# Side-chain replacements in a minibinder for a pentatricopeptide repeat protein

The target is a pentatricopeptide repeat-containing protein from lamiids, or possibly one domain of it: MNNIIFGVVVDGLCKAGVIDSCRPIALAIQLLRVMEKGSSCRPNAHSYNMVIDSLCKDRMVDSAMKFFDEMPKKGINRTVVTYSVLIHGLSTLSRWKEVKALWKEMIDCNIYPNVITFSTVIDAFCKEGLVDKARDVVNIMIQKNQDPNVLTYNALMDGYCLQGRVVEARKIFNSLPGRHCS

The starting design is a 68-residue minibinder: GKTKKEKMREKMKKLAKEEDKYIKELEKELEEAEKSGEVSEEEKEKIRRKLRIAYLLLLMYQAPNYGN

Here is the predicted structure of the unmutated complex.
Amino acid sequence: MNNIIFGVVVDGLCKAGVIDSCRPIALAIQLLRVMEKGSSCRPNAHSYNMVIDSLCKDRMVDSAMKFFDEMPKKGINRTVVTYSVLIHGLSTLSRWKEVKALWKEMIDCNIYPNVITFSTVIDAFCKEGLVDKARDVVNIMIQKNQDPNVLTYNALMDGYCLQGRVVEARKIFNSLPGRHCS
Amino acid sequence: GKTKKEKMREKMKKLAKEEDKYIKELEKELEEAEKSGEVSEEEKEKIRRKLRIAYLLLLMYQAPNYGN
């Protein structure tokens, strides 16, 4: 099993809804260990990030941290995705000391927040109906020289429209690069 | 005079300080609620949600600039 097939299998197990989240995650971990022993390929950062993300979504963040700690021992570099997933997972459990520590570690390792990091927070705020806070994060993103994409602005416009706030959605639309004529 | 970039960096620092102060107020409110027998778990969870939002926003204000 290669890392691409591993990702497809884990994602399918999580999306199927036939098996609870704990059951598919146990299978994903077993598949990861089979890959370590197998002849086809070794797990990579993507494989670990998929397991870590799944554990965080199931609120099993201590288990996710064990895989995070394992990555360097296996010669696998942590990525911005690795940190972003854990930071979000820890924040949902209000473990702020650990959030701060991971954020500092990420920066110290020259792994800088990017479009993915900001987009994760923007999406979370939009899904909670906090569209004004999501807009604030988009503005921060721009001020930090990160380029929001069309999907970012569409998420904001959709959020405002769902709340009946059409004037605010129009302001977002008129602020899009290459869209304004005034 | 200050450049536009310096003015914006100062604004982000000010907003981060305001958010940090708000976080400290919420942490005190949650601590008092946890000591009291009269605050429901639902009300405590509302404070925890406000803390989550405030902490995430603080981290966004404090993020290093890309492409310096």

The site is mostly helical. Nonpolar target residues such as Trp96, Trp103, Val121 and Phe125 lie among charged ones, including Lys100, Glu128 and Lys144. The binder's second helix supplies most of the starting contacts.

All structures and outcomes here are computed, so they are plausible predictions that no measurement has checked. Each candidate is built from, and compared with, the best design so far, called the reference.

## Methionine 60 to leucine

Modelling places methionine 60 to leucine below the reference. In the binder's second helix, Met60 rests against the target's Trp103, Phe118, Val121, Val137 and Ile140. Leucine is shorter and branched, so it may fit this patch less easily, but the candidate's pose is too uncertain to tell.

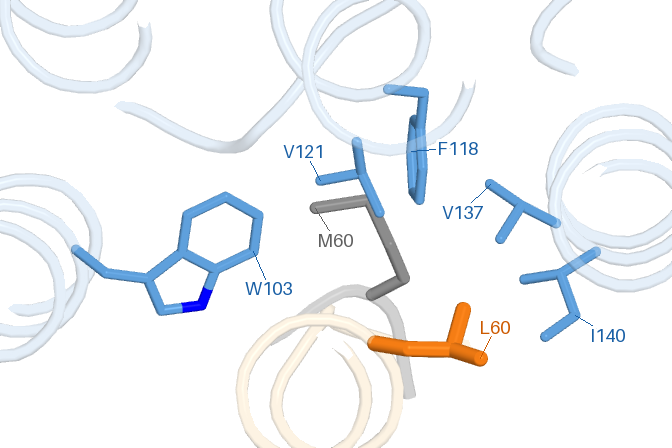
Methionine 60 to leucine beside Trp103, Phe118 and Ile140, with the old side chain gray, the new one orange and target residues blue. Dashes in these pictures mark polar contacts in a single prediction; only those that persist from model to model count as bonds in the text.

## Methionine 8 to lysine

Applied to this binder, methionine 8 to lysine is predicted to be neutral for binding. Met8, in the first helix, leans on the target's Gln143, which lysine only grazes. Meanwhile, the binder's Met12 picks up the target's Lys144. The weakened contact seems dispensable, and the reference stays.

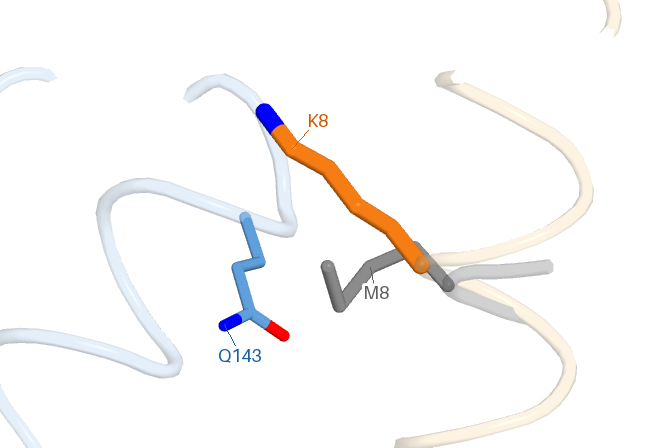
Methionine 8 to lysine, with the target's Gln143.

## Leucine 58 to phenylalanine and leucine 59 to isoleucine

Leucine 58 to phenylalanine with leucine 59 to isoleucine is expected to raise affinity greatly. Leu58 has no lasting target contact, whereas Phe58 lies against the target's Lys100, whose hydrocarbon stem can suit a ring. Leu59 touches only the target's Trp103; Ile59 adds Val99, Lys100, Val121 and a backbone hydrogen bond to Trp103.

The whole binder also shifts. Its Met8 and Met12 let go of the target's Gln143, and Met12 leaves Ile140. In exchange, its Asp20 forms a salt bridge with Lys100, Ile23 meets that same lysine, and Glu27 reaches Lys97. The new seating may explain the gain, though neither replacement can take the credit alone. Both enter the reference.

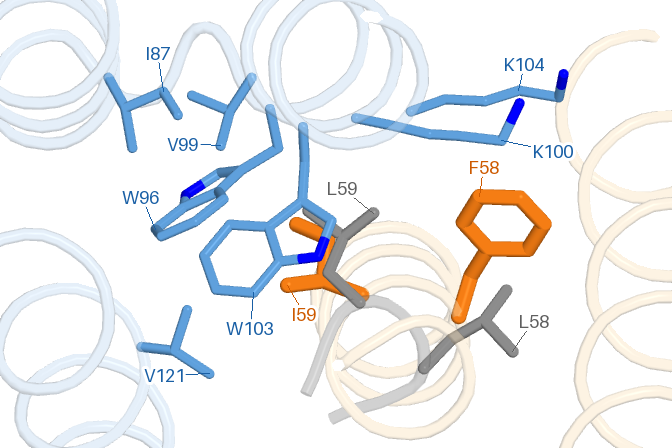
Leucine 58 to phenylalanine and leucine 59 to isoleucine, with the target's Val99, Lys100, Trp103 and Val121.

## Tyrosine 55 to glutamine and methionine 60 to isoleucine

Tyrosine 55 to glutamine with methionine 60 to isoleucine falls far below the reference in the predictions. Tyr55 spans the target's Trp96, Lys97 and Lys100; glutamine keeps only Lys100, albeit with a hydrogen bond. Met60, now on the target's Phe125, Lys133 and Val137, gives way to an isoleucine on Trp103 and Ile140.

The binder moves again, regaining contacts with Gln143 and Ile140 but losing those made by its Asp20, Ile23 and Glu27. Either replacement could be upsetting the favored pose.

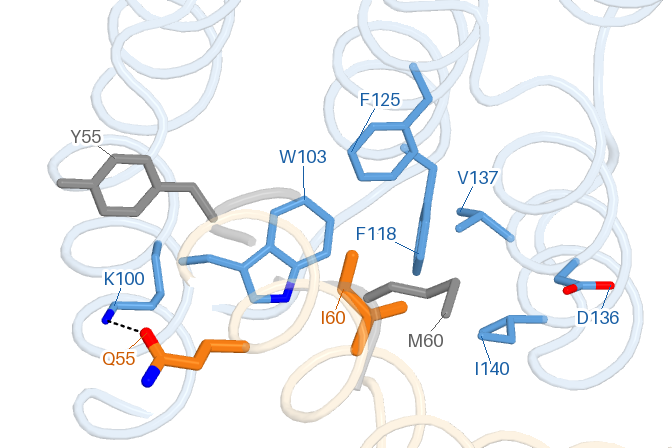
Tyrosine 55 to glutamine and methionine 60 to isoleucine, with the target's Lys100, Trp103, Phe125 and Ile140.

## Proline 64 to tyrosine

Proline 64 to tyrosine is predicted to benefit binding. At the end of the second helix, Pro64 makes a backbone hydrogen bond to the target's Lys144. Tyrosine keeps it and also settles against Ile140 and Gln143. The larger ring probably helps by covering surface that proline leaves unused. This candidate becomes the reference.

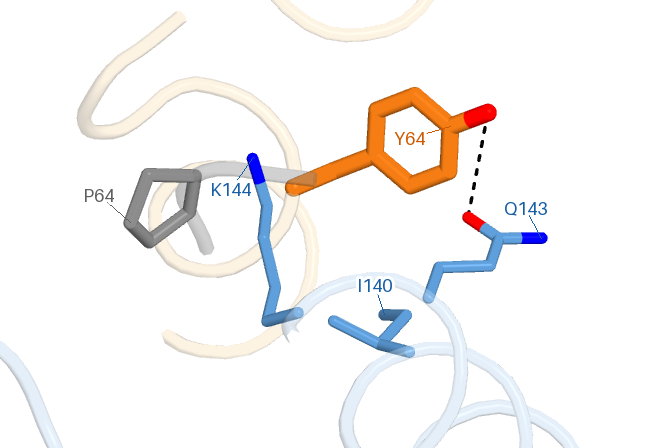
Proline 64 to tyrosine near the target's Ile140, Gln143 and Lys144, with the old binder laid onto the new pose.

## Leucine 56 to histidine

Leucine 56 to histidine is expected to lower affinity sharply. Leu56 sits among the target's Trp96, Val121, Ala124 and Phe125, and histidine touches the same residues. Their nonpolar character is probably the problem, as a polar ring gives up water there with little in return. The binder's Ile23, Glu27 and Ile59 also lose contacts, although Met60 gains the target's Ile140.

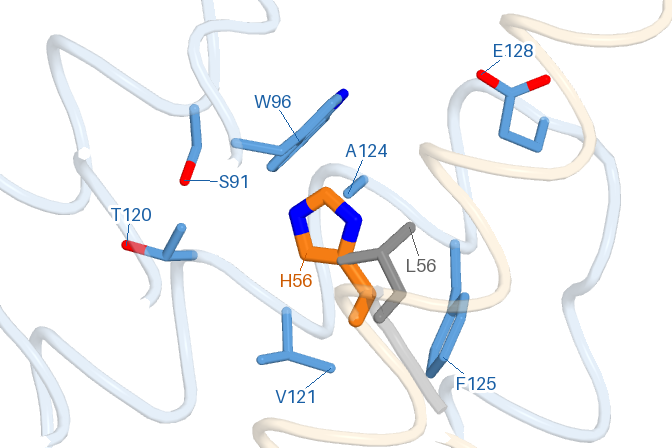
Leucine 56 to histidine among the target's Trp96, Val121, Ala124 and Phe125.

## Leucine 56 to asparagine and tyrosine 66 to alanine

The model ranks leucine 56 to asparagine with tyrosine 66 to alanine below the reference. Asn56 brings another polar group into the nonpolar pocket and misses the target's Ala124. In the binder's tail, Tyr66 covers the target's Ile107, Tyr112, Pro113, Phe118 and Lys144, while alanine keeps only the backbone hydrogen bond to Lys144. Both changes could contribute.

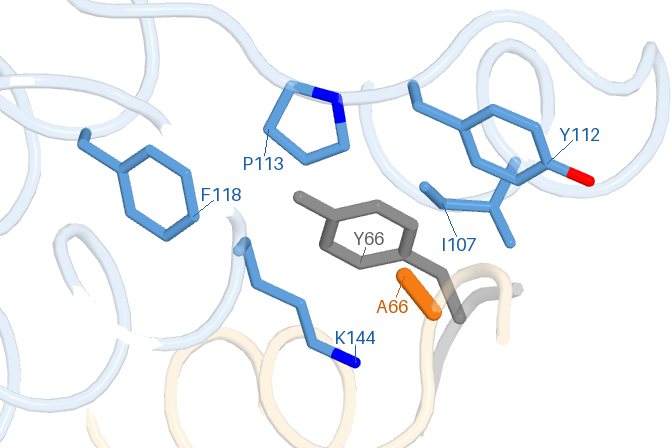
Tyrosine 66 to alanine, with the target's Ile107, Tyr112, Pro113, Phe118 and Lys144.

## Glutamine 62 to leucine

In this binder, glutamine 62 to leucine is predicted to help binding. Gln62, late in the second helix, just brushes the target's Trp103. Leucine instead nestles against Lys104 and Ile107, where a nonpolar side chain plausibly suits the lysine stem and the isoleucine. Although the binder's Ile59 loses touch with the target's Trp96, Leu62 joins the reference.

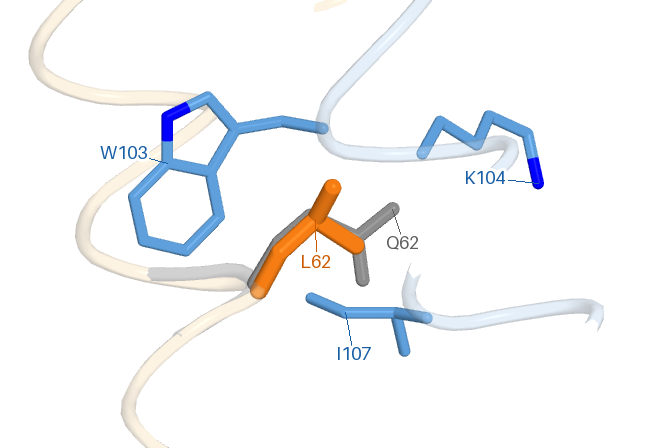
Glutamine 62 to leucine, with the target's Trp103, Lys104 and Ile107.

## Isoleucine 59 to aspartate

Isoleucine 59 to aspartate is expected to weaken binding greatly. The binder's Ile59 fits against the target's Val99, Lys100 and Trp103. With aspartate, no reliable pose emerges. Burying a charge against valine and tryptophan is a likely cost, even with a lysine nearby.

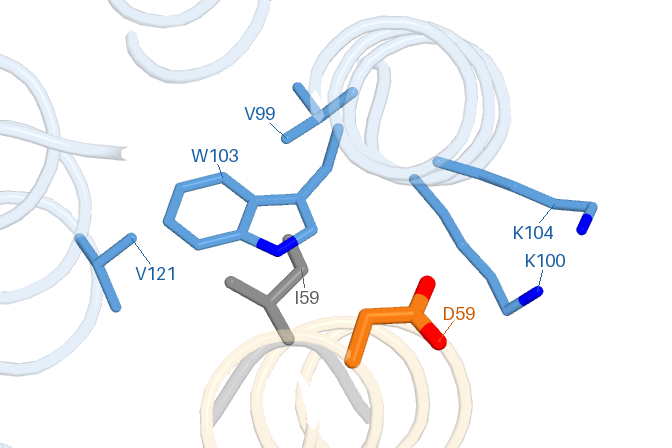
Isoleucine 59 to aspartate, with the target's Val99, Lys100 and Trp103.

## Isoleucine 23 to lysine and leucine 62 to alanine

Isoleucine 23 to lysine with leucine 62 to alanine is computed to rank far below the reference. The binder's Lys23 still touches the target's Lys100, but substitutes a like charge for a nonpolar neighbor. Ala62 is too short to hold Lys104 and Ile107. The binder's Glu27, Ile59 and Ala63 also shed contacts. Repulsion and lost packing may both matter.

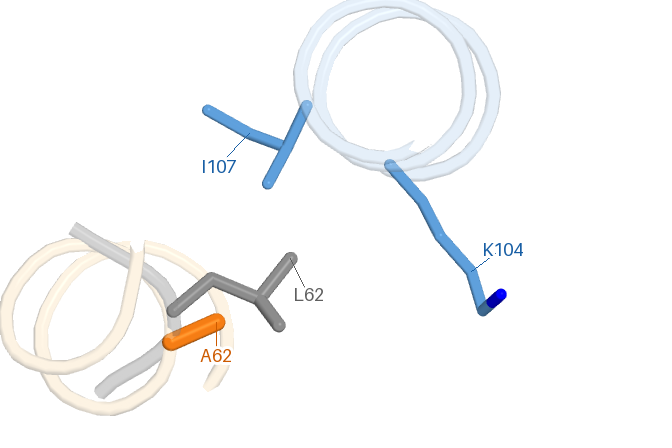
Leucine 62 to alanine, with the target's Lys104 and Ile107.

## Arginine 49 to histidine and arginine 52 to proline

Arginine 49 to histidine with arginine 52 to proline is predicted to be detrimental to binding. Both binder arginines form salt bridges with the target's Glu128, and Arg49 also hydrogen-bonds to its backbone. His49 makes no consistent contact, and Pro52 retains only the target's Trp96. Both bridges vanish, and proline may also strain the second helix.

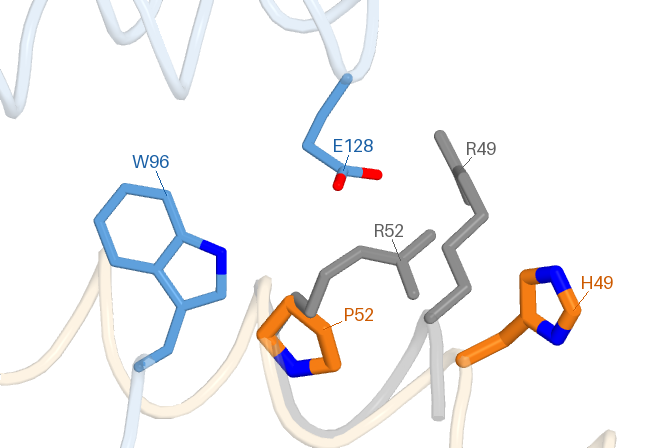
Arginine 49 to histidine and arginine 52 to proline, with the target's Trp96 and Glu128.

## Arginine 49 to glutamine

Arginine 49 to glutamine is expected to leave affinity about the same. The salt bridge goes, but Gln49 still hydrogen-bonds to the target's Glu128. Elsewhere, the binder's Leu62 slips off the target's Ile107. A neutral polar partner appears sufficient at 49 while Arg52 remains. The reference keeps its arginine.

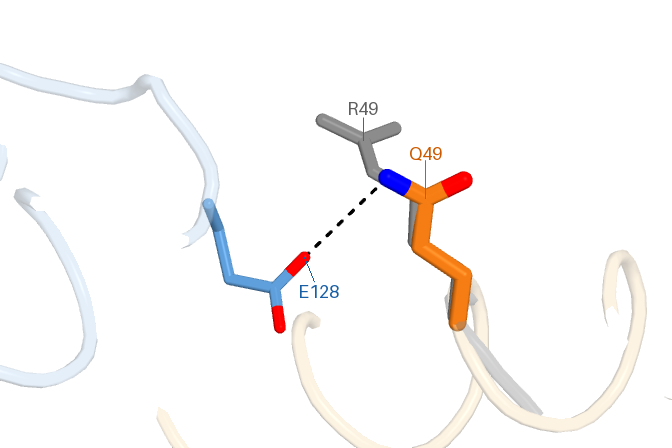
Arginine 49 to glutamine, with the target's Glu128.

## Tyrosine 55 to methionine and leucine 56 to phenylalanine

Modelling puts tyrosine 55 to methionine with leucine 56 to phenylalanine behind the reference. Met55 preserves tyrosine's contacts with the target's Trp96, Lys97 and Lys100. Phe56 trades the target's Val121 for Glu128, suggesting that the larger ring sits differently in the pocket. The binder's Glu27 and Leu62 lose contacts too. Neither replacement can be singled out.

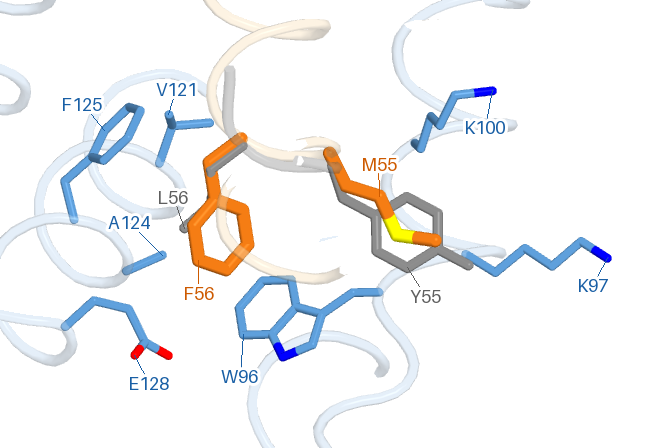
Tyrosine 55 to methionine and leucine 56 to phenylalanine, with the target's Trp96, Lys100, Val121 and Glu128.

## Isoleucine 53 to aspartate and tyrosine 66 to phenylalanine

Applied together, isoleucine 53 to aspartate and tyrosine 66 to phenylalanine are predicted to hurt binding. Ile53 lies against the target's Glu128 and Leu130; aspartate keeps Leu130 but places a negative charge beside the glutamate. Phe66 gains the target's Asn110 and loses packing against Phe118 and Lys144, though the backbone hydrogen bond survives. Repulsion is plausible, but the missing hydroxyl could also count.

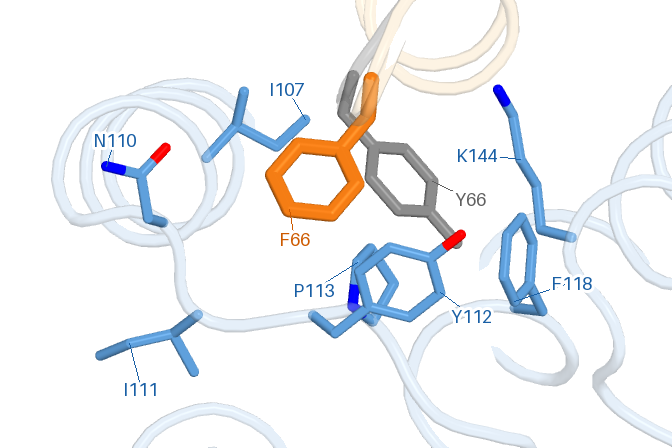
Tyrosine 66 to phenylalanine, with the target's Asn110, Tyr112, Phe118 and Lys144.

## Arginine 52 to lysine

Arginine 52 to lysine is expected to leave affinity essentially intact. Like the binder's arginine, lysine rests on the target's Trp96 and forms a salt bridge with Glu128. A long side chain with a positive tip seems to be enough. The reference is unchanged.

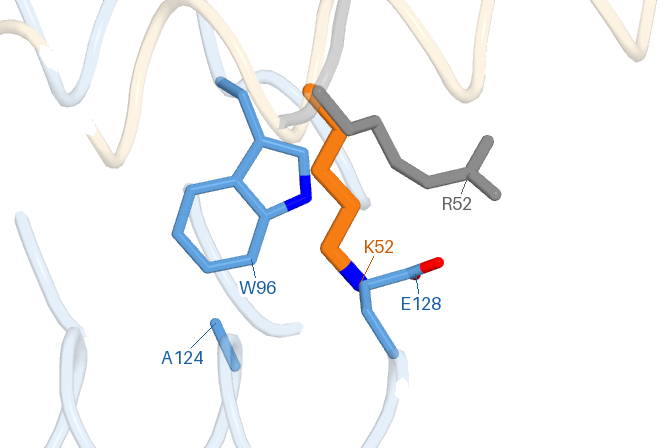
Arginine 52 to lysine, with the target's Trp96 and Glu128.

## The final design

The best design carries leucine 58 to phenylalanine, leucine 59 to isoleucine, glutamine 62 to leucine and proline 64 to tyrosine. It is predicted to bind far better than the starting design, with a confidently modelled interface.

Its sequence is: GKTKKEKMREKMKKLAKEEDKYIKELEKELEEAEKSGEVSEEEKEKIRRKLRIAYLLFIMYLAYNYGN

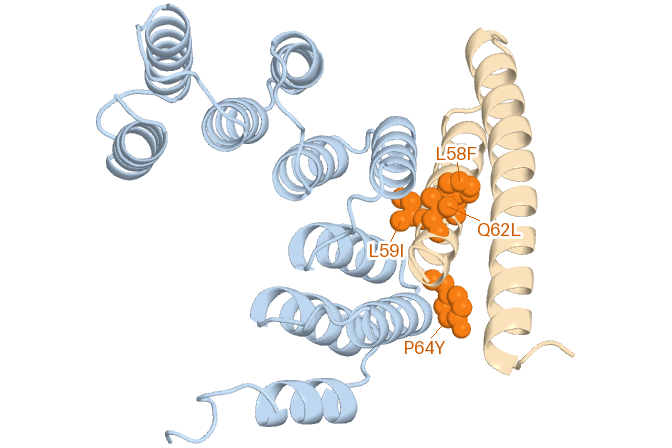
The final complex, with the target pale blue, the binder pale orange and side chains that differ from the start as orange spheres.

## What this target wants

The predictions favor a nonpolar face along the binder's second helix. Leu56 fills the pocket between the target's Trp96 and Phe125, while Phe58 and Ile59, favored as a pair, sit against Lys100, with Ile59 reaching Trp103. Leucine at binder position 62 and tyrosine at 64 extend that face to the target's Ile107 and Ile140. Met60 is worth retaining, as are Tyr55 and Tyr66, although the final design's tyrosines at 55 and 66 are only replaced alongside other changes.

At the edges, the models pair the binder's Asp20 with the target's Lys100 and accept arginine or lysine at 52 opposite Glu128. Position 49 tolerates glutamine.

The clearest predicted liabilities are a polar ring at binder position 56 and a negative charge at 59. Paired replacements also argue, less firmly, against like charges at 23 and 53, proline at 52, extra bulk at 56, and alanine at 62 or 66.